Q: What surface does this minibinder cover on its target, the N-(5'-phosphoribosyl)anthranilate isomerase from Sphingobacteriaceae?

The target sequence is: MILKVCGMREPDNIRELVELQPDYIGFIFYPHSSRFAGKLDLTTIGQIPAHVKKTGVFVDEAMDTMADEVIQYNLDAIQLHGSESPEFCRSFKKFLHNMQTEKHVELIKAFGIHEGFDFTALDAYEDFVDYFLFDTSTAGHGGSGQTFDWNILQHYHGTKQYFLSGGLSPDNIDAVRSLKDVRLHGLDLNSKYEHEPALKDIDKIRETFDKIRALRIKK

The 68-residue starting binder is: ESRLARLNRRNQSLLREFFREVRERRERLAAELDDSDPADAAFAKGAAADDFLDYVQPLMRDFFRRRQ

This is the structural model for those sequences.
């Protein structure tokens, strides 16, 4: 099971999280988010081990702006959490490829899941993104702190692997282990693991990491 | 440090400078109220991906030409 922790900001908080060896660490570059990363400390980012994938999260942002952040922070992944179209994803994938960076930058397309969500809409994205991310649908962009009904995923008939996001907490993480879907790639932890927005409770995260890793599914 | 690693850092520095110029151009055009060029108007609004690549290609060519 892949473990992702999103919404990081503070240098000491990032360093402590890295000691838990997450697979992905996320930084939100959407100015209206209470978890907006702002300008990250370059020394702290540069010290993140290479096996921890640095993820930039954006909402309807311009390609050149996102690409600049990829270079500035040596990002390994871009999470598109807005209304980005399949055509946007196709062109952005091409744009990133043409940048001739030393590594593949992963594209993660996020969707707000709700009752009645049309999973056939995902078909057009299939060839242009590396992963989906399924989050709880809200009036805003992410961060509601509630889970969606995971039985809705029975209507997802595609093969693209996904991150499960939205309201994950120590109280519901055991139910995730019962979700037997080979397409489930990873878990995205955020708002229920905080002392306050963008300041993660490391002990709480460690508890969840220890539970998930006890299954020997991440080595 | 290898010669290839130095070349990669040089190219990344130039790309970041180019992206800064593209952003500054977009911000200037977005501040203009009556843009008569449809391509400039679409670019200023952060419009669709295919138009973006076509719009920035000549700018990239000019940017790197000026540095040769």
């Amino acid at each position: 099971m892949i473990l992702k922790v999103c919404g990081m900001r503070e240098p000491d908080n990032i360093r402590e999280l890295v000691e838990l060896q997450p697979d992905y660490i996320g930084f939100i570059f959407y100015p209206h988010s209470s978890r907006f990363a702002g300008k990250l400390d370059l020394t702290t980012i540069g010290q993140i081990p290479a096996h921890v994938k640095k993820t930039g999260v954006f909402v309807d942002e311009a390609m050149d702006t996102m690409a600049d952040e990829v270079i500035q922070y040596n990002l390994d992944a871009i999470q598109l959490h807005g209304s980005e179209s399949p055509e946007f994803c196709r062109s952005f994938k091409k744009f990133l490829h043409n940048m001739q960076t030393e590594k593949h930058v992963e594209l993660i397309k996020a969707f707000g899941i709700h009752e009645g969500f049309d999973f056939t809409a995902l078909d057009a994205y299939e060839d242009f993104v590396d992963y989906f991310l399924f989050d709880t649908s809200t009036a805003g962009h992410g961060g509601s702190g509630q889970t969606f009904d995971w039985n809705i995923l029975q209507h997802y008939h595609g093969t693209k692997q996904y991150f499960l996001s939205g309201g994950l907490s120590p109280d519901n993480i055991d139910a995730v282990r019962s979700l037997k879907d080979v397409r489930l790639h990873g878990l995205d932890l955020n708002s229920k693991y905080e002392h306050e927005p963008a300041l993660k409770d490391i002990d709480k995260i460690r508890e969840t990491f220890d539970k998930i890793r006890a299954l020997r599914i991440k080595k | 440090e290898s010669r290839l690693a130095r070349l990669n850092r040089r190219n990344q520095s130039l790309l970041r400078e180019f992206f800064r110029e593209v952003r500054e151009r977009r911000e200037r055009l977005a501040a203009e109220l009556d843009d008569s060029d449809p391509a400039d108007a679409a670019f200023a609004k952060g419009a669709a991906a295919d138009d973006f690549l076509d719009y920035v290609q000549p700018l990239m060519r000019d940017f790197f030409r000026r540095r040769q």

A: It covers a mostly helical patch. One stretch of the target presents the acidic Asp64 and Asp68 alongside the nonpolar Met63, Ala67 and Ile71. Another presents Phe88, Ser91, Phe95 and Met99. All structures and binding outcomes here are computed predictions, with no experimental measurement behind them.

Q: Each round is compared with the incumbent, the best design so far. What affinity change is expected from the binder mutations Asn8Gln, Arg23Tyr and Leu53Phe?

A: A large predicted decrease, so the starting design stays. In it, Asn8 hydrogen-bonds to target Glu102, Arg23 forms a salt bridge with target Asp68, and Leu53 rests against target Ser91 and Phe95. The variant cannot be placed reliably on the target. Tyrosine lacks the charge for that salt bridge, but any of the three mutations could be responsible.

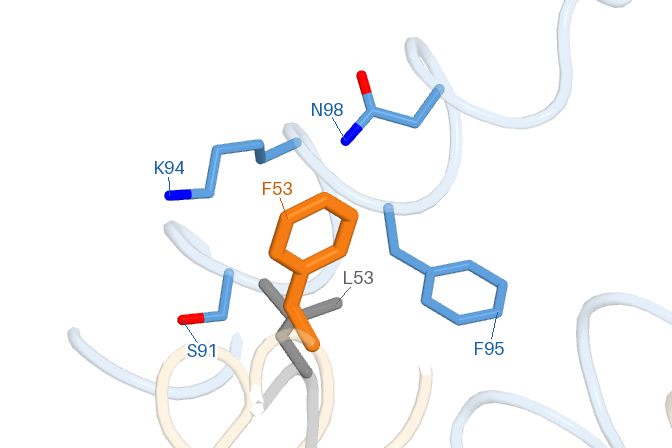
Binder mutation Leu53Phe, with the old side chain gray, the new one orange, and target Ser91, Lys94, Phe95 and Asn98 blue. Only one of the repeated predictions is pictured each time, with dashes for its possible hydrogen bonds; a bond that most other predictions lack is treated as absent in the text.

Q: In your view, does Arg16Gln push affinity up or down?

A: Down, by the prediction. Arg16 pairs with target Asp68, lies against target Ile71 and Gln72, and hydrogen-bonds to the latter. With glutamine, the binding mode becomes uncertain. Glutamine can still hydrogen-bond, so the missing charge and reach probably matter.

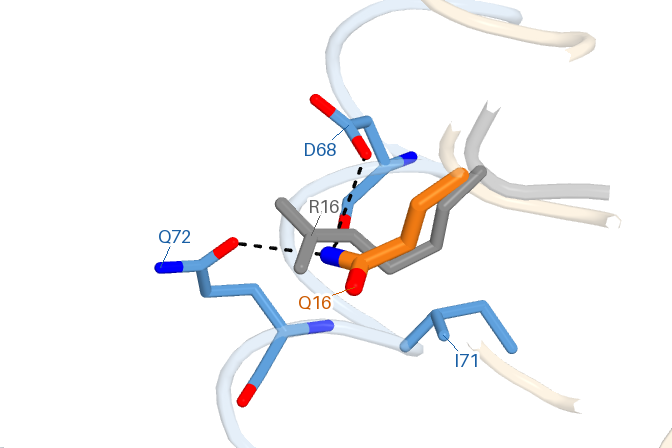
Arg16Gln beside target Asp68, Ile71 and Gln72.

Q: Suppose I claim that Phe19Trp binds better than the incumbent. Do you agree?

A: I disagree; it is predicted to bind far worse. Phe19 spans both stretches of the target, touching Asp64, Ala67, Asp68, Ile71, Phe95 and Met99. No dependable complex emerges with tryptophan, whose larger ring system may not fit that space.

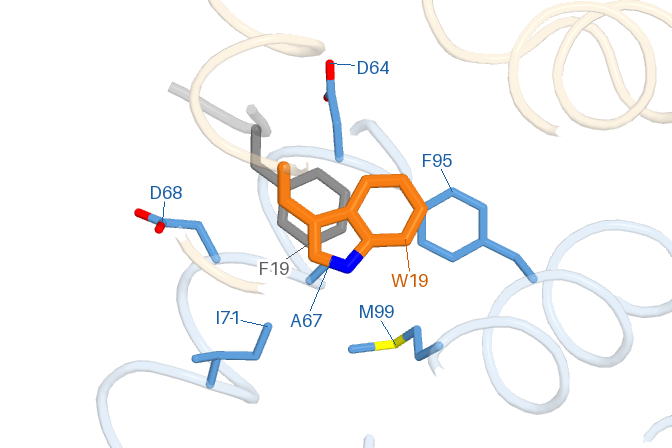
Phe19Trp among target Ala67, Ile71, Phe95 and Met99.

Q: Relative to the incumbent, would Arg16Asp, Asp50Glu and Phe52Leu raise or lower binding?

A: They are expected to lower it sharply, and the variant's position is unresolved. Aspartate at 16 would put a negative charge near target Asp68, plausibly turning attraction into repulsion. Also at stake are Asp50's salt bridge to target Arg90 and hydrogen bond to target Ser91, and Phe52's packing against target Met63, Asp64 and Phe95.

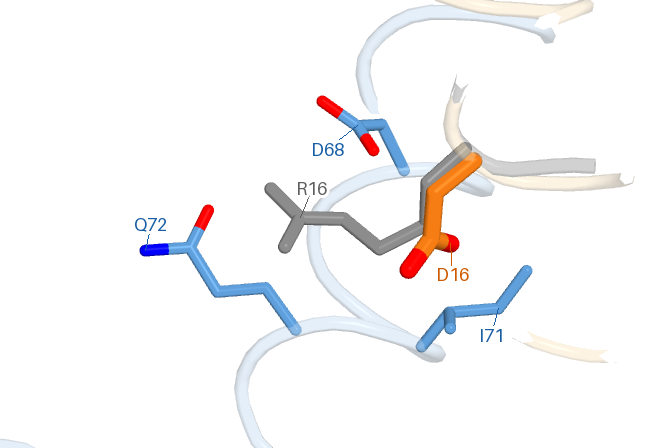
Arg16Asp near target Asp68, Ile71 and Gln72, with the variant laid onto the earlier design's pose.

Q: Do Arg16His, Phe19Met and Ala49Lys leave affinity intact?

A: No, predicted affinity drops steeply, with no trustworthy new contacts to inspect. Histidine is a short, mostly neutral substitute for the salt-bridging Arg16, and methionine lacks Phe19's broad ring. Lysine adds length and charge where Ala49 sits against target Phe88 and Ser91. Each could contribute.

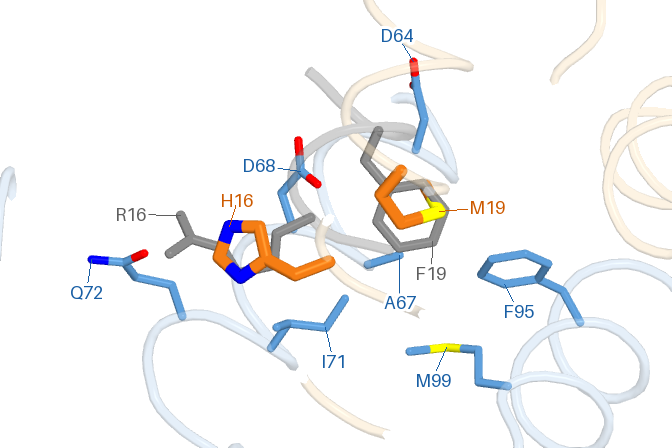
Phe19Met and Arg16His with target Asp68, Ile71, Gln72 and Phe95.

Q: What change is expected from Arg20Gln, Ala47Ile and Ala49Gly?

A: An increase in predicted affinity, and all three enter the new incumbent. Positions 20, in the binder's second helix, and 47, in its third, have no stable target contact before or after. In the loop, Gly49 only grazes target Met63 and Phe88, giving up alanine's packing. Glycine may let the loop settle differently, but the contacts do not explain the gain.

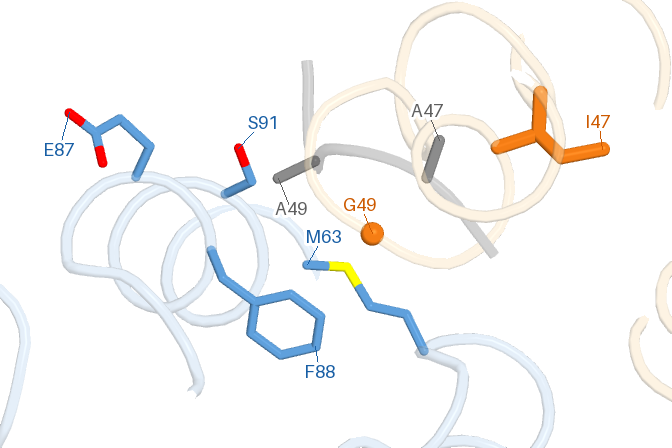
Ala49Gly and Ala47Ile with target Met63, Glu87, Phe88 and Ser91.

Q: Does Leu53Phe, taken alone, move affinity up or down?

A: Neither, the prediction suggests, so leucine stays. In the incumbent, this fourth-helix residue leans on target Lys94 and Phe95, whereas phenylalanine meets target Phe95 and Asn98. Among other shifts, binder Asp54 gains a salt bridge to target Lys94, while binder Phe19 loses touch with target Asp68. The interface appears to accommodate the ring without net benefit.

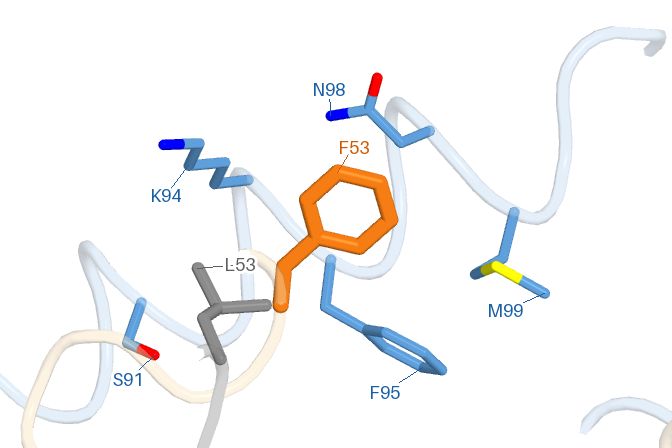
Leu53Phe beside target Lys94, Phe95 and Asn98.

Q: My claim is that Leu15Val beats the incumbent. Agree or disagree?

A: Disagree; its modelled binding is far worse. Both side chains touch target Ile71 from the binder's second helix, so the contacts alone give no explanation. Valine is shorter and less favorable in helices, which could loosen the fit or unsettle the helix.

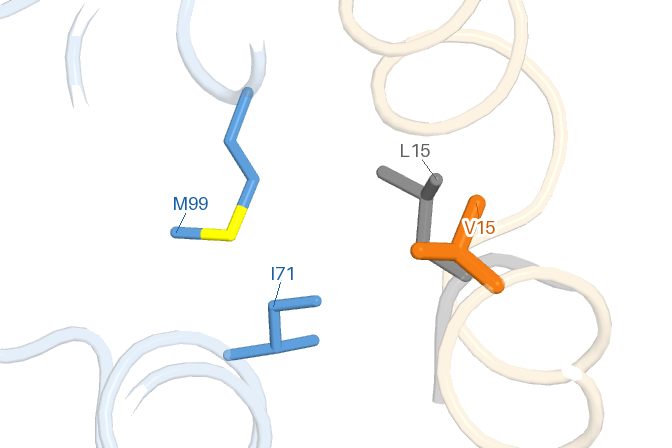
Leu15Val with target Ile71 and Met99.

Q: Would Arg16Ala, Phe19Met and Phe52Tyr be expected to raise or lower binding?

A: Lower it greatly, according to the prediction, which finds no convincing bound arrangement. Alanine cannot bridge to target Asp68, methionine removes the ring between target Ile71 and Phe95, and tyrosine adds a hydroxyl to the ring against target Met63. Their separate costs are unknown.

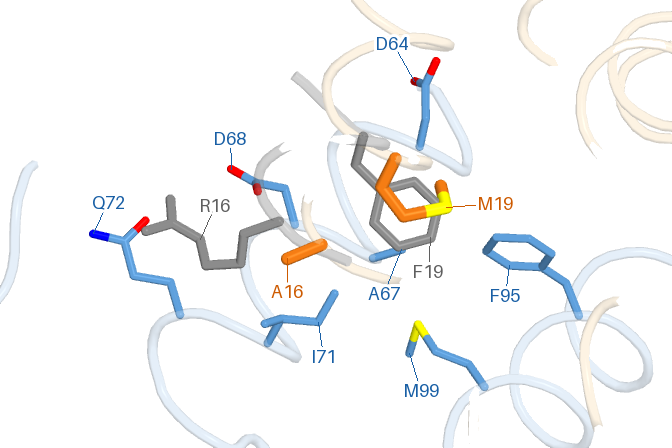
Phe19Met and Arg16Ala with target Asp68, Ile71, Gln72 and Phe95.

Q: Is affinity intact after Gln12Met, Arg26Lys and Leu53Gln?

A: No, computed affinity falls a long way, and the docking is uncertain. In the incumbent, Gln12 touches target Ile71, Arg26 forms a salt bridge with target Asp64, and Leu53 meets target Lys94 and Phe95. Lysine keeps the charge but may not reproduce arginine's pairing geometry, though this round cannot single it out.

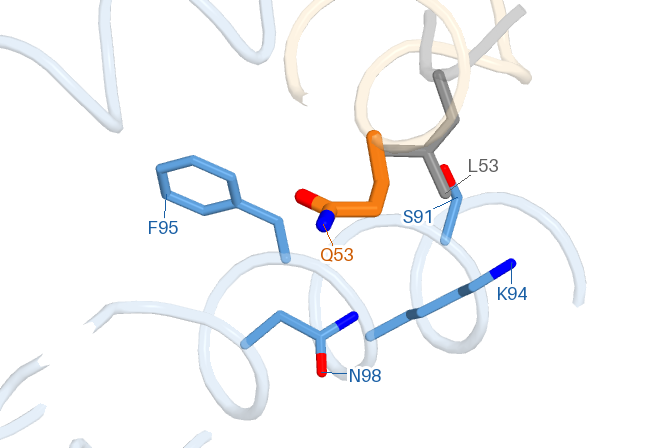
Leu53Gln near target Ser91, Lys94, Phe95 and Asn98.

Q: What is the expected affinity change for Arg25Glu?

A: A large predicted increase, making this the incumbent. Neither residue at this second-helix position holds a steady contact with the target. Elsewhere, the binder's N-terminal end engages: Ser2 and Asn8 hydrogen-bond to the backbone of target Asn98 and Met99, respectively, and Leu4 settles against target Phe95. Binder Arg23 loses its salt bridge to target Asp68. The effect seems indirect, perhaps from easing repulsion within an arginine-rich helix.

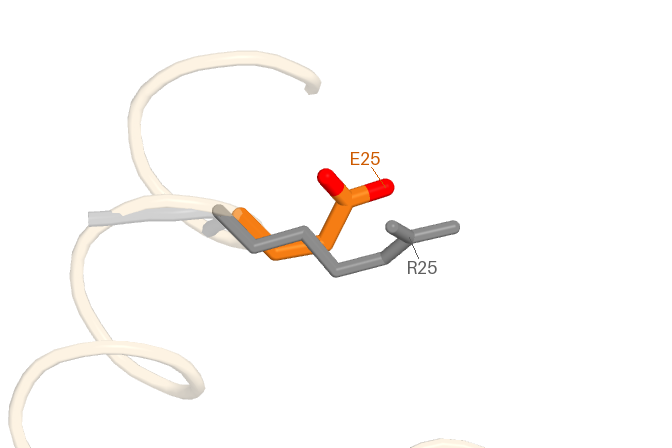
Arg25Glu, with no target residue close enough to be drawn.

Q: Which way do you think Arg23Ala, Asp40Glu and Asp50Glu push affinity?

A: Far down, in the prediction. Position 23 only brushes the target before and after, and position 40 has no stable contact. Glu50 keeps a hydrogen bond to target Ser85 and trades one to the backbone of target Phe88 for contacts with target Glu87 and Ser91. Binder Phe19 gains contact with target Ile71, but the newly acquired contacts of binder Ser2, Leu4 and Asn8 vanish, which may account for the decline.

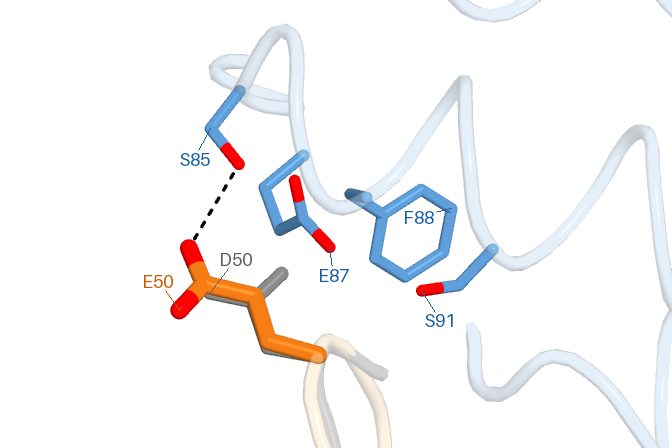
Asp50Glu with target Ser85, Glu87, Phe88 and Ser91.

Q: I propose that Asn8Lys, Phe19Tyr and Arg23Tyr make a better binder. Do you agree?

A: No, predicted binding is much worse, and the variant has no well-defined placement. Lysine may forfeit Asn8's hydrogen bonds to target Met99 and Gln100, while Tyr19 would bring a hydroxyl into largely nonpolar surroundings. Tyr23 puts a ring where arginine only skims target Asp64 and Thr65. The effects cannot be separated.

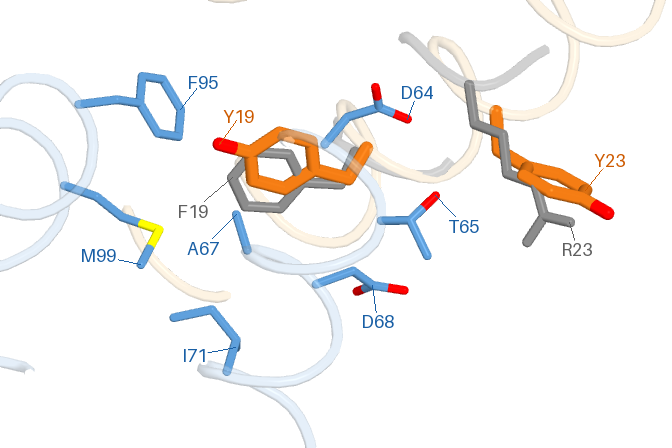
Phe19Tyr and Arg23Tyr near target Asp64, Thr65, Asp68 and Phe95, with the variant laid onto the earlier design's pose.

Q: Against the incumbent, would Ala5Tyr, Phe19Met and Phe52His raise or lower binding?

A: They are predicted to lower it substantially, leaving no reliable complex. Ala5 lightly touches target Asn98, Met99 and Thr101, where tyrosine might be crowded. Both phenylalanines that meet target Phe95 are also replaced, which plausibly weakens the hydrophobic center of the interface.

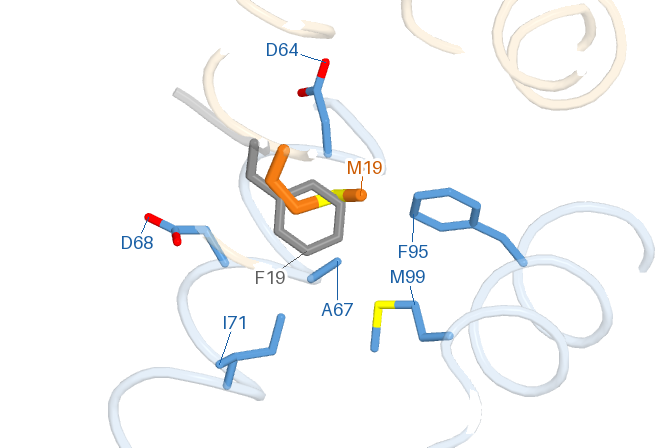
Phe19Met among target Ala67, Ile71, Phe95 and Met99.

Q: Do Gln12Pro, Asp50Glu and Leu53Ala leave affinity as it is?

A: No, predicted affinity actually rises, and all three are carried forward. Pro12 retains little of glutamine's contact with target Ile71, and Ala53 gives up leucine's packing against target Ser91, Lys94 and Phe95. Glu50 keeps the hydrogen bond to target Ser85 and lies along target Glu87 and Phe88. Binder Ser2 and Phe19 gain packing against target Asn98 and Ile71, respectively. Proline often disrupts helices, but may be tolerated here near the start of one. Together the mutations may seat the binder better, though none earns individual credit.

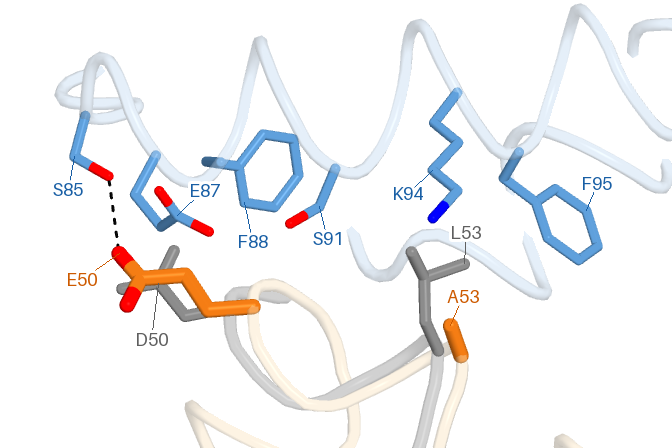
Asp50Glu and Leu53Ala with target Ser85, Glu87, Phe88, Lys94 and Phe95.

Q: What should happen to affinity with Leu4Val, Glu32Asn and Asp54Glu?

A: A large decrease is predicted. Position 4 shifts from target Phe95 to target Met99, while positions 32 and 54 make no lasting contact either way. Binder Ala5 and Arg26 gain contacts, but binder Ala48 loses its hold on target Ala62 and Met63, and binder Glu50 its bond to target Ser85. This suggests a less favorable seating of the whole binder.

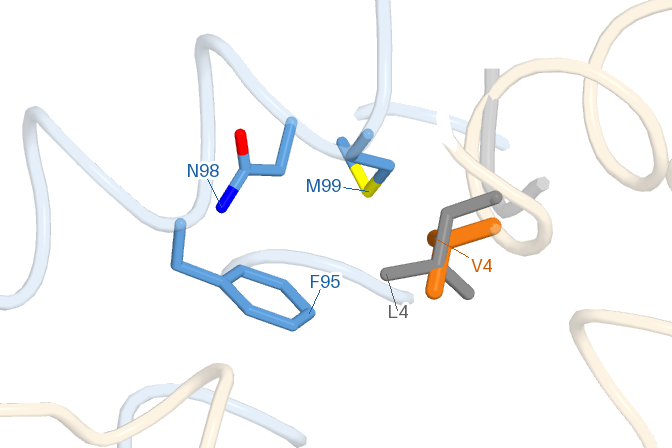
Leu4Val beside target Phe95, Asn98 and Met99.

Q: Would you say Glu1Ala, Leu15Phe and Phe52Ile send affinity up or down?

A: Steeply down, as modelled, with the bound position left unclear. Glu1 scarcely reaches target Thr101, so the other sites are likelier causes. Phenylalanine adds bulk where Leu15 meets target Ile71, and isoleucine removes the flat ring lying against target Met63, Asp64 and Phe95.

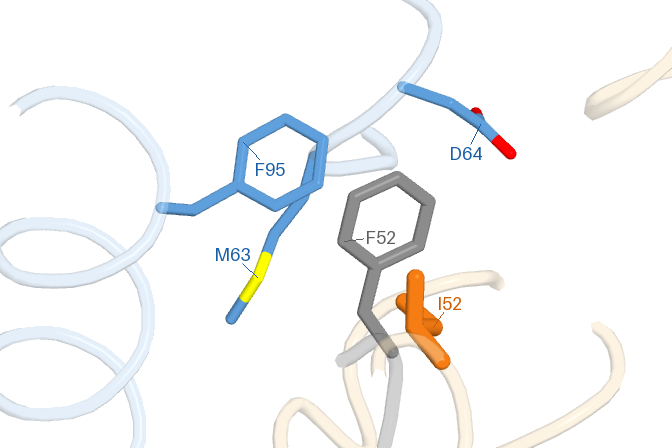
Phe52Ile with target Met63, Asp64 and Phe95.

Q: Which design comes out best overall?

A: The one carrying Gln12Pro, Arg20Gln, Arg25Glu, Ala47Ile, Ala49Gly, Asp50Glu and Leu53Ala. It is predicted to bind far better than the start, with a confidently modelled interface.

Its sequence is: ESRLARLNRRNPSLLREFFQEVREERERLAAELDDSDPADAAFAKGIAGEDFADYVQPLMRDFFRRRQ

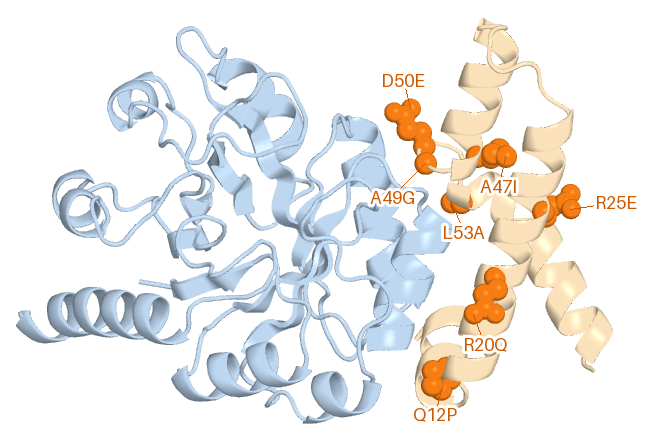
The final complex, with the target pale blue, the binder pale orange, and side chains that differ from the start as orange spheres.

Q: What does this target want from a binder?

A: The predictions favor a closely fitted hydrophobic center: binder Phe19 between target Ile71, Phe95 and Met99, Leu15 against target Ile71, and Phe52 against target Met63 and Phe95. Beside it, they favor long, positive side chains, with Arg16 paired to target Asp68 and Arg26 to target Asp64. Single mutations support the choices at 15, 16 and 19. The case for 26 and 52 is weaker, since they change only in combinations.

At the edges, the favored design holds the backbone of target Asn98 and Met99 through binder Ser2, Ala5 and Asn8, with Leu4 against target Phe95. Binder Ala48 bonds to the backbone of target Met63, and Glu50 to target Ser85. Small residues suffice at binder positions 49 and 53, and glutamate is strongly preferred to arginine at 25, despite making no steady contact.

The predictions argue against enlarging Phe19 to tryptophan, shortening Leu15 to valine or removing Arg16's charge, and no combination that replaces Phe52 fares well.